# A nanobody against a Nocardia PucR family regulator

The surface this nanobody covers is mostly helical, with short loops alongside, and mixes hydrophobic, polar and charged side chains. It belongs to a PucR family transcriptional regulator from Nocardia, and the sequence shown may be just one domain of that protein.

Target sequence: MEYTLARSGAARADLAAVLNPLDDQPQLAQTLELYLDTDFNQLATARALYVHRNTVTYRLSRIHELTGFDPASTAGAVQLAAARMARRIHSGHFTG

Starting nanobody: EVQLQASGGGFVQPGGSLRLSCAASGYTFSLYASGWFRQAPGKEREFVSAIYGWGRRSTYYADSVKGRFTISRDNSKNTVYLQMNSLRAEDTATYYCAPLVYLDPDPFSFRPLYWGQGTQVTVSS

The two are predicted to dock like this:
Amino acid sequence: MEYTLARSGAARADLAAVLNPLDDQPQLAQTLELYLDTDFNQLATARALYVHRNTVTYRLSRIHELTGFDPASTAGAVQLAAARMARRIHSGHFTG
Amino acid sequence: EVQLQASGGGFVQPGGSLRLSCAASGYTFSLYASGWFRQAPGKEREFVSAIYGWGRRSTYYADSVKGRFTISRDNSKNTVYLQMNSLRAEDTATYYCAPLVYLDPDPFSFRPLYWGQGTQVTVSS
Repeated sequence: MEYTLARSGAARADLAAVLNPLDDQPQLAQTLELYLDTDFNQLATARALYVHRNTVTYRLSRIHELTGFDPASTAGAVQLAAARMARRIHSGHFTG
Repeated sequence: EVQLQASGGGFVQPGGSLRLSCAASGYTFSLYASGWFRQAPGKEREFVSAIYGWGRRSTYYADSVKGRFTISRDNSKNTVYLQMNSLRAEDTATYYCAPLVYLDPDPFSFRPLYWGQGTQVTVSS
């Protein structure tokens, strides 16, 4: 995996942006949330969504295409988990 | 087993307000979107409102209720709410809550997974 030049708040903003392509793809975003929450378990994710496992496999490949990180690999899944956390911190629920 | 207990319905005059609640069990509530649907006698069940599961990221409303209804949720109580203001006779229906999964990129493409009993709302002068 390629390292970025920044380790600052700007780097955190860039990491949060990894998930921007999923903003208009709520079925992919929900699938990623469940996948990360089930510890990268595709079958558990499929059960939670009430879809066939092949649907989850397809959606994970779409997430790979859109974000550049492969959820089915350990490195990709860790990066997507980090991006989700950075997105929650960056975009947060404004507290005013 | 999934259970959905909708409550808070009743009789109200036009212009009045009601707050519906739906307590959910038998699934991990925070990982699913939640929706409200309604069905008047002799009509098809129709979408009313939906809210994302985690962090209340997005809310959606049918055009007929925008500005009058507000959906919210409390994950610590496994409960989704619908605040209904400025009620009209056409809002008379049985209201149902359901956990949702998203289908395609259209933000209004939801698939409700389960139905409970619902709660009756009657708006009459």

All structures and outcomes here are computed predictions, and none has been confirmed by experiment. Residues are numbered sequentially along each chain, without an antibody numbering scheme. Each variant is made from, and compared with, the best design so far, called the working design.

## The binding loops: CDR1, CDR2 and CDR3

Q: The starting nanobody has no reliable placement on the target, so its contacts are unknown. True or false: changing its leucine 31 to histidine in CDR1 and tyrosine 102 to aspartate in CDR3 weakens predicted binding.

A: True, the variant is predicted to bind less tightly, and both changes are dropped. It cannot be placed reliably either, so no contact explains the loss and neither change can be singled out.

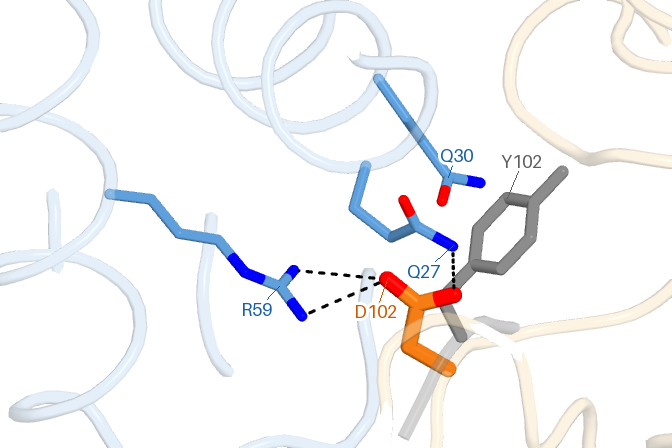
Tyrosine 102 to aspartate near target Gln27, Gln30 and Arg59, with the old binder laid onto the new pose, the old side chain gray, the new one orange and target residues blue. The close-ups each come from a single predicted structure, whose polar contacts are dashed; the text follows the consensus of the predictions, so the two can differ.

Q: Binder Arg57, in CDR2, likewise has no contacts that can be trusted. In which direction does changing arginine 57 to valine shift predicted affinity?

A: Upward; affinity is expected to rise, and Val57 enters the working design. The complex now has a credible arrangement, although the valine makes no lasting contact with the target. Any benefit is probably indirect, perhaps from removing a positive charge near target Arg87 and Arg88.

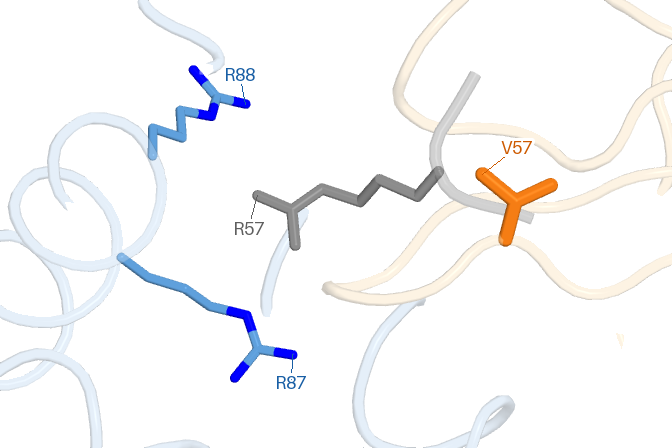
Arginine 57 to valine, with target Arg87 and Arg88.

Q: Binder Tyr102 rests against target Pro26, Gln27 and Gln30, and its backbone hydrogen-bonds to that Gln30. Is tyrosine 102 to phenylalanine a predicted gain in affinity?

A: Yes, computed affinity improves, and Phe102 is kept. It retains those contacts and adds a backbone hydrogen bond to target Arg59. Meanwhile, binder Leu31 loses a backbone hydrogen bond to target Gln30, and binder Arg56 loses a salt bridge to target Asp24. The ring seems to be the useful part, while the hydroxyl may be awkward to accommodate.

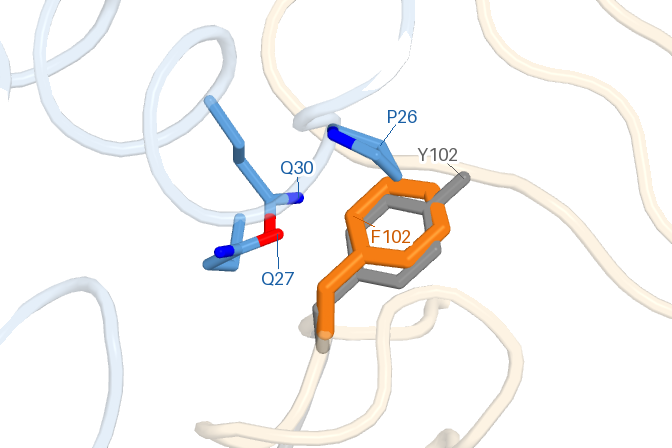
Tyrosine 102 to phenylalanine, with target Pro26, Gln27 and Gln30.

Q: In CDR2, binder Tyr52 lies against target Gln30 and hydrogen-bonds to its backbone. What does changing tyrosine 52 to valine do to the modelled interaction?

A: It loosens the modelled interaction greatly, so Tyr52 stays. Valine finds no consistent partner, and binder Trp54 loses its packing against target Arg87. A short side chain without a hydroxyl probably cannot replace either of the tyrosine's contacts.

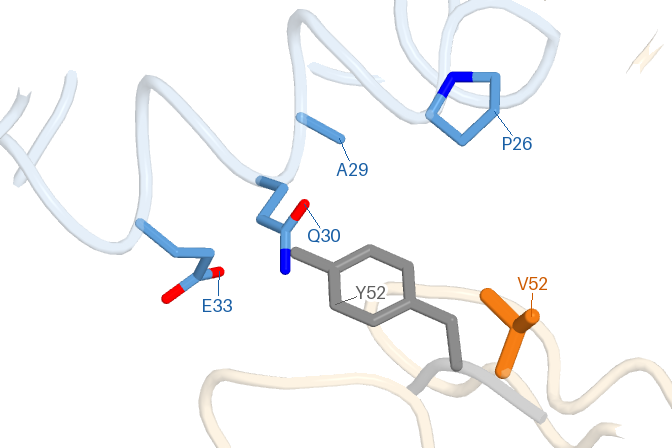
Tyrosine 52 to valine, with target Pro26, Ala29, Gln30 and Glu33.

Q: Neither binder Ser58 in CDR2 nor binder Pro105 in CDR3 touches the target consistently. True or false: changing serine 58 to arginine and proline 105 to tryptophan weakens predicted binding.

A: False; the variant is predicted to bind more tightly, and both changes are carried forward. Arg58 forms a salt bridge with target Asp23, despite sitting near the positive target Arg87. The backbone of Trp105 hydrogen-bonds to target Gln27.

Binder Trp54 also gains packing and a hydrogen bond with target Asp23, and the backbone bond to target Arg59 passes from binder Phe102 to Leu103. Both charge pairing and a backbone freed from proline could help, but their effects cannot be separated.

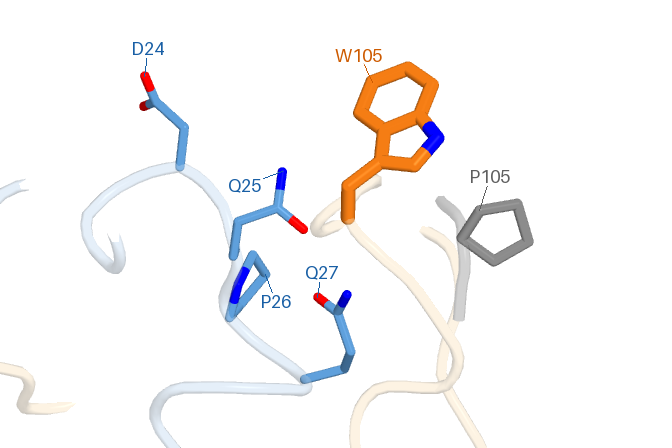
Proline 105 to tryptophan near target Asp24, Gln25, Pro26 and Gln27, with the old binder laid onto the new pose.

## CDR3 and the tip of CDR2

Q: Binder Phe102 lies across target Pro26, Gln27 and Gln30, with a backbone hydrogen bond to the last. Which way does changing phenylalanine 102 to tyrosine move predicted affinity in this setting?

A: Downward; affinity is expected to drop, and Phe102 remains. Tyrosine makes backbone bonds to target Gln30 and Arg59 but no longer packs against that glutamine. Binder Arg58 switches from target Asp23 to Asp24, and binder Gly55 loses its backbone bond to target Ser91. The hydroxyl may shift how the ring sits, at a cost the extra bond does not repay.

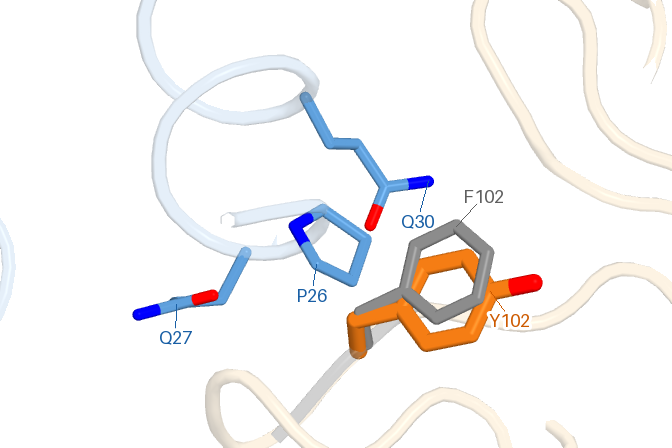
Phenylalanine 102 to tyrosine, with target Pro26, Gln27 and Gln30.

Q: Binder Arg56, in CDR2, only grazes target Ser91. Does changing arginine 56 to aspartate raise predicted affinity?

A: No, computed affinity is about the same, and the working design keeps Arg56. Aspartate makes no persistent contact. Tolerance of a full charge reversal suggests that this side chain contributes little to the interface.

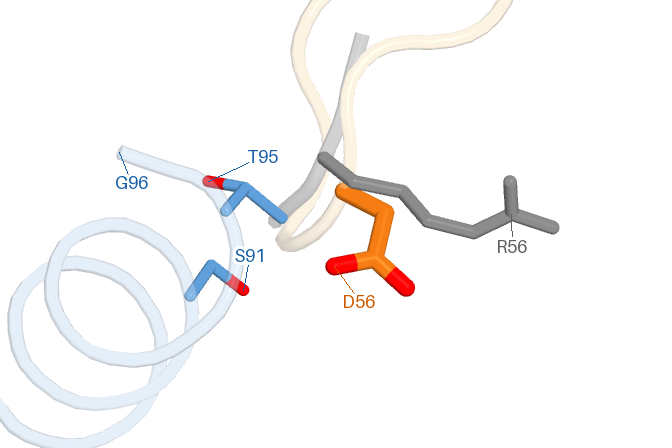
Arginine 56 to aspartate, with target Ser91, Thr95 and Gly96.

Q: Binder Leu103, in CDR3, hydrogen-bonds to target Arg59 through its backbone. How does changing leucine 103 to isoleucine affect the modelled interaction?

A: The modelled interaction becomes much looser, and the change is discarded. The bond to target Arg59 survives, but binder Trp54 stops packing against target Asp23 and binder Gly55 loses target Ser91. New contacts appear too, including binder Tyr52 against target Pro26.

Nothing at position 103 itself accounts for so large a loss. One possibility is that isoleucine, which branches right beside the backbone, strains the loop.

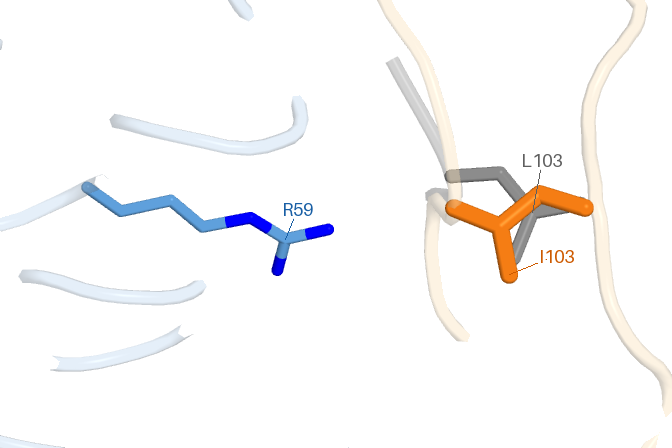
Leucine 103 to isoleucine, with target Arg59.

Q: Binder Phe102 offers its ring to target Pro26, Gln27 and Gln30, and a backbone bond to that Gln30. True or false: changing phenylalanine 102 to proline weakens predicted binding.

A: True, predicted binding is far weaker, and Phe102 stays. The variant can no longer be positioned with confidence. Proline removes the aromatic ring, lacks a backbone amide hydrogen and restricts loop shape, and any of these could contribute.

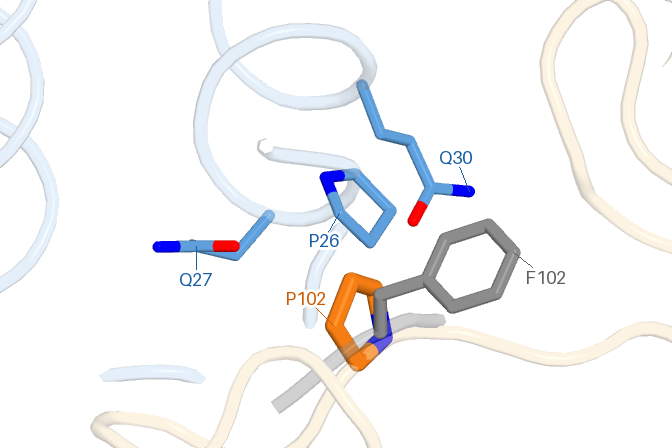
Phenylalanine 102 to proline, with target Pro26, Gln27 and Gln30.

Q: Binder Arg56 has just a glancing contact with target Ser91. In which direction does changing arginine 56 to tyrosine shift predicted affinity?

A: Neither; affinity is expected to stay roughly level, and the change is not adopted. Tyrosine settles against target Ser91 and binder Leu31 gains a backbone bond to target Gln30, while binder Arg58 loses its salt bridge to target Asp23. These effects may cancel, or position 56 may simply matter little.

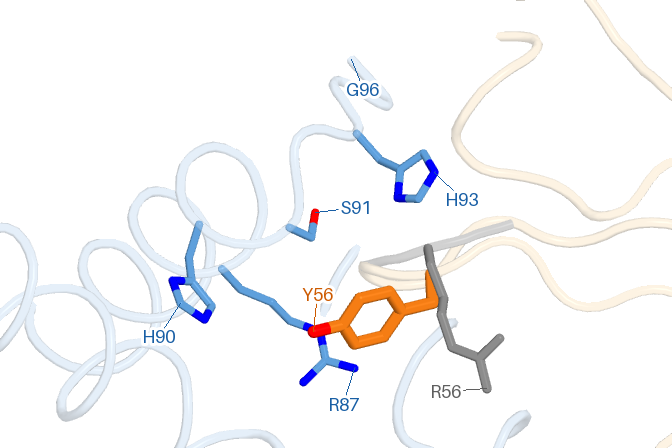
Arginine 56 to tyrosine, with target Arg87, His90, Ser91 and His93.

## Around target Gln30, Leu34 and Arg59

Q: In CDR1, binder Tyr32 leans on target Leu34 and hydrogen-bonds to the backbone of target Ala48. Is tyrosine 32 to asparagine a predicted gain in affinity?

A: No, it sharply reduces computed affinity, and Tyr32 is retained. No dependable arrangement of the complex emerges. Asparagine can form hydrogen bonds, but it is probably too short and polar to cover the leucine and reach the alanine.

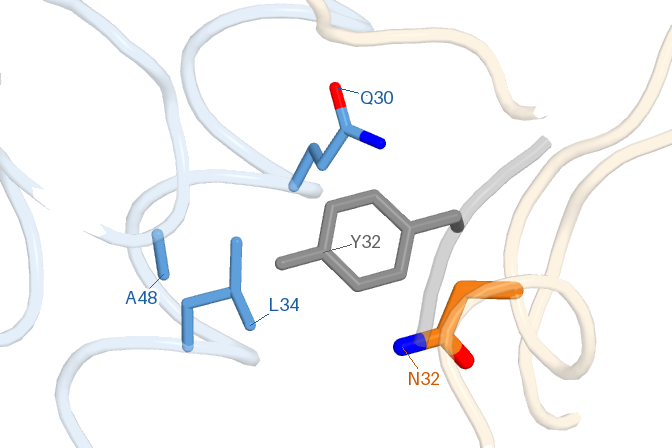
Tyrosine 32 to asparagine near target Gln30, Leu34 and Ala48, with the variant laid onto the earlier design's pose.

Q: Binder Leu103 meets target Arg59 through a backbone hydrogen bond. What does changing leucine 103 to aspartate do to the modelled interaction?

A: It loosens the modelled interaction, so Leu103 stays. Aspartate loses that bond and only brushes target Gln27 and Arg59. It is the neighbouring binder Asp104 that gains a salt bridge to this arginine. In CDR2, binder Gly55 and Arg58 lose their links to target Ser91 and Asp23, respectively. The added charge may rearrange CDR3 at the expense of the wider fit.

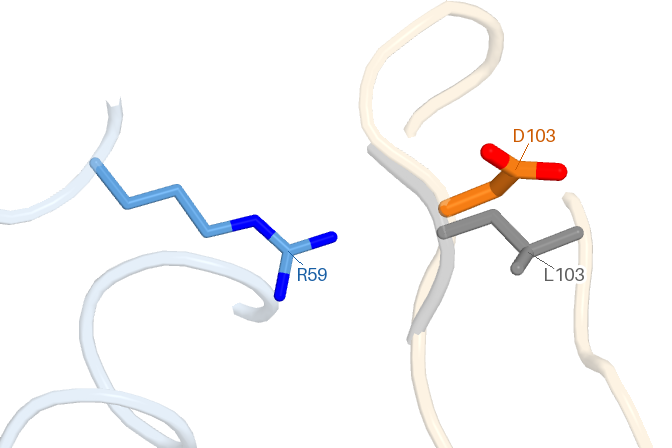
Leucine 103 to aspartate, with target Arg59.

Q: Binder Tyr52 both packs against target Gln30 and bonds to its backbone. True or false: changing tyrosine 52 to arginine weakens predicted binding.

A: True, the variant is predicted to bind less tightly and is set aside. Arginine bonds to the backbone of target Asp23 instead, and binder Arg56 gains a salt bridge to the same residue. However, binder Trp54 leaves target Leu19 and Leu22 while gaining contact with Gln30, and binder Tyr32 comes off target Leu34. The new polar contacts apparently cannot make up for the lost hydrophobic packing.

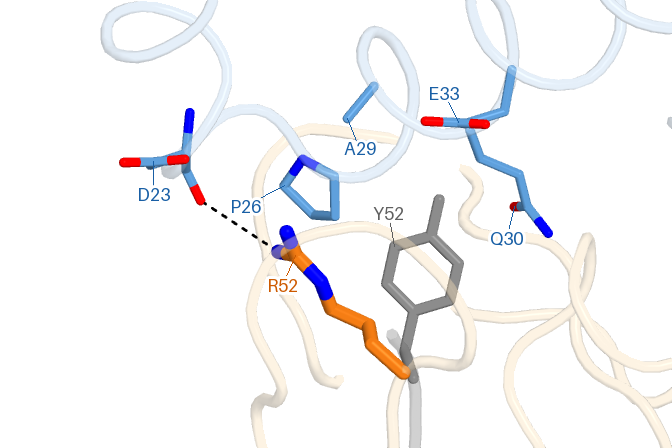
Tyrosine 52 to arginine, with target Asp23, Pro26, Ala29, Gln30 and Glu33.

Q: Binder Arg56 skims target Ser91, while binder Phe102 covers target Pro26, Gln27 and Gln30. Which way does predicted affinity move on changing arginine 56 to aspartate together with phenylalanine 102 to tyrosine?

A: Downward; affinity is expected to fall, and neither change is kept. Asp56 has no regular partner. Tyr102 keeps the backbone bond to target Gln30 but loses the packing there, and binder Arg58 again trades target Asp23 for Asp24. Taken alone, the aspartate was neutral and the tyrosine unfavourable, so the tyrosine is the likelier cause.

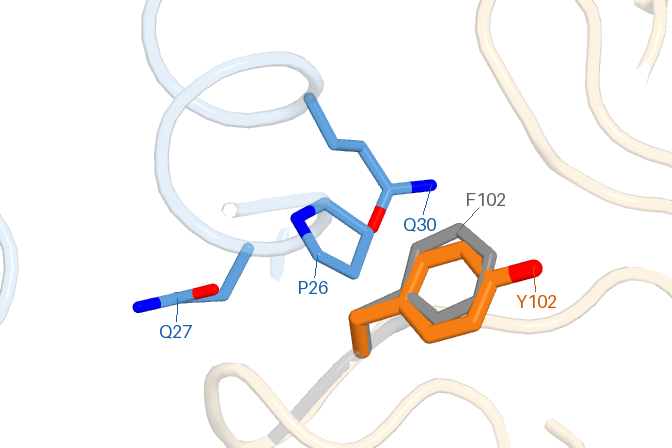
Phenylalanine 102 to tyrosine, with target Pro26, Gln27 and Gln30.

Q: Binder Tyr32 spans target Leu34 and the backbone of target Ala48. Does changing tyrosine 32 to glutamine raise predicted affinity?

A: No, computed affinity falls steeply, and Tyr32 remains. As with asparagine, the nanobody's placement becomes uncertain. A longer amide side chain is still no substitute, which suggests that hydrogen-bonding ability alone is not enough here.

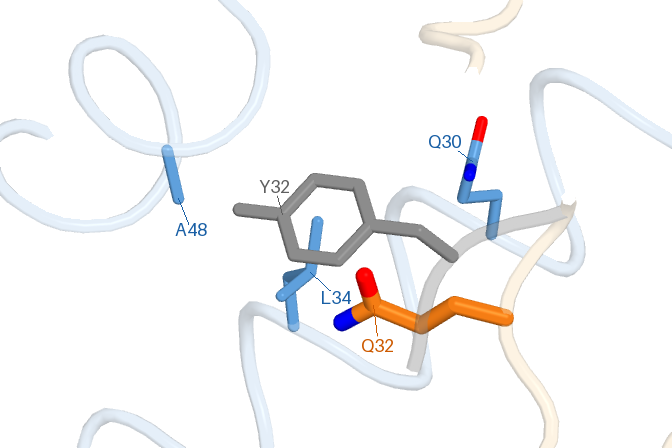
Tyrosine 32 to glutamine near target Gln30, Leu34 and Ala48, with the variant laid onto the earlier design's pose.

Q: Binder Tyr52 packs and hydrogen-bonds at target Gln30, while binder Asp104 in CDR3 lightly touches target Pro26 and Gln27. What does changing tyrosine 52 to glutamate and aspartate 104 to asparagine do to the modelled interaction?

A: The pair greatly loosens the modelled interaction and is dropped. Glu52 scarcely reaches target Pro26, and Asn104 only grazes target Gln27. Binder Trp54 loses its packing against target Leu19 and Leu22 and its hydrogen bond to target Asp23, although binder Arg56 and Arg58 gain salt bridges. The other variants at position 52 make the missing tyrosine a plausible cause, but neither change is tested alone.

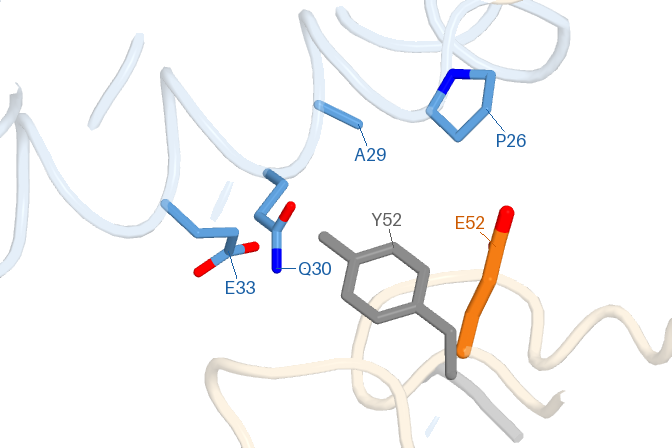
Tyrosine 52 to glutamate, with target Pro26, Ala29, Gln30 and Glu33.

Q: Binder Tyr32 sits on target Leu34 and bonds to the backbone of target Ala48. True or false: changing tyrosine 32 to valine weakens predicted binding.

A: True, predicted binding is much weaker, and the working design stands. Valine makes neither contact and rests against target Glu33 instead. Binder Trp54 also loses its contacts with target Asp23, and binder Gly55 its bond to target Ser91. Since small hydrophobic and polar replacements both fare poorly, this position seems to need tyrosine's combination of reach, ring and hydroxyl.

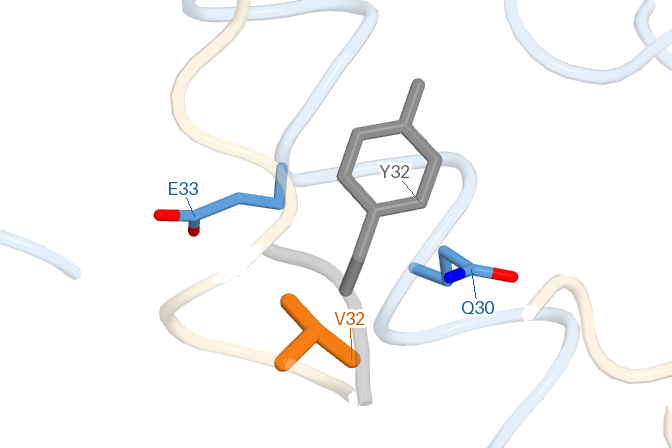
Tyrosine 32 to valine near target Gln30 and Glu33, with the old binder laid onto the new pose.

## The whole interface

The best design overall carries four changes: arginine 57 to valine, serine 58 to arginine, tyrosine 102 to phenylalanine and proline 105 to tryptophan. It is predicted to bind far better than the starting nanobody, and its interface is modelled with confidence.

Final nanobody: EVQLQASGGGFVQPGGSLRLSCAASGYTFSLYASGWFRQAPGKEREFVSAIYGWGRVRTYYADSVKGRFTISRDNSKNTVYLQMNSLRAEDTATYYCAPLVFLDWDPFSFRPLYWGQGTQVTVSS

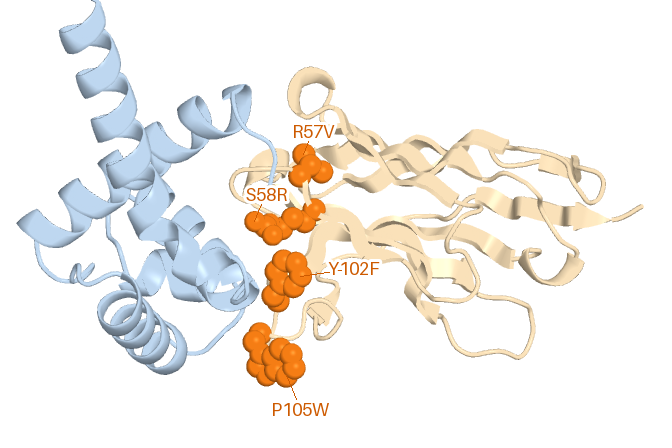
The whole final complex, with the target pale blue, the binder pale orange and the side chains that differ from the start as orange spheres.

The predictions favor a binder that presents aromatic side chains from all three loops. Tyrosine suits binder positions 32 and 52, where it packs against target Leu34 and Gln30, respectively, and also bonds to the target's backbone. Phenylalanine suits binder position 102, over target Pro26, Gln27 and Gln30. Binder Trp54 covers a broad patch including target Leu19, Leu22 and Ala29. It is never varied, but several variants predicted to be weaker disturb it.

In CDR3, the predictions favor a shape that lets the backbones of binder Leu100, Phe102, Leu103 and Trp105 bond to the target's Gln27, Gln30 and Arg59 patch, with leucine preferred at 103. Binder Arg111, Leu113 and Tyr114 gather around target Tyr50, though their importance is untested. Valine is preferred to arginine at binder position 57, and binder Arg58, facing target Asp23, is supported only jointly with Trp105. Binder position 56 accepts positive, negative or aromatic side chains.

The predictions disfavor removing the rings at binder positions 32, 52 and 102, adding a hydroxyl at 102, and placing isoleucine or aspartate at 103. They also argue against accepting new salt bridges at the cost of aromatic packing or backbone hydrogen bonds.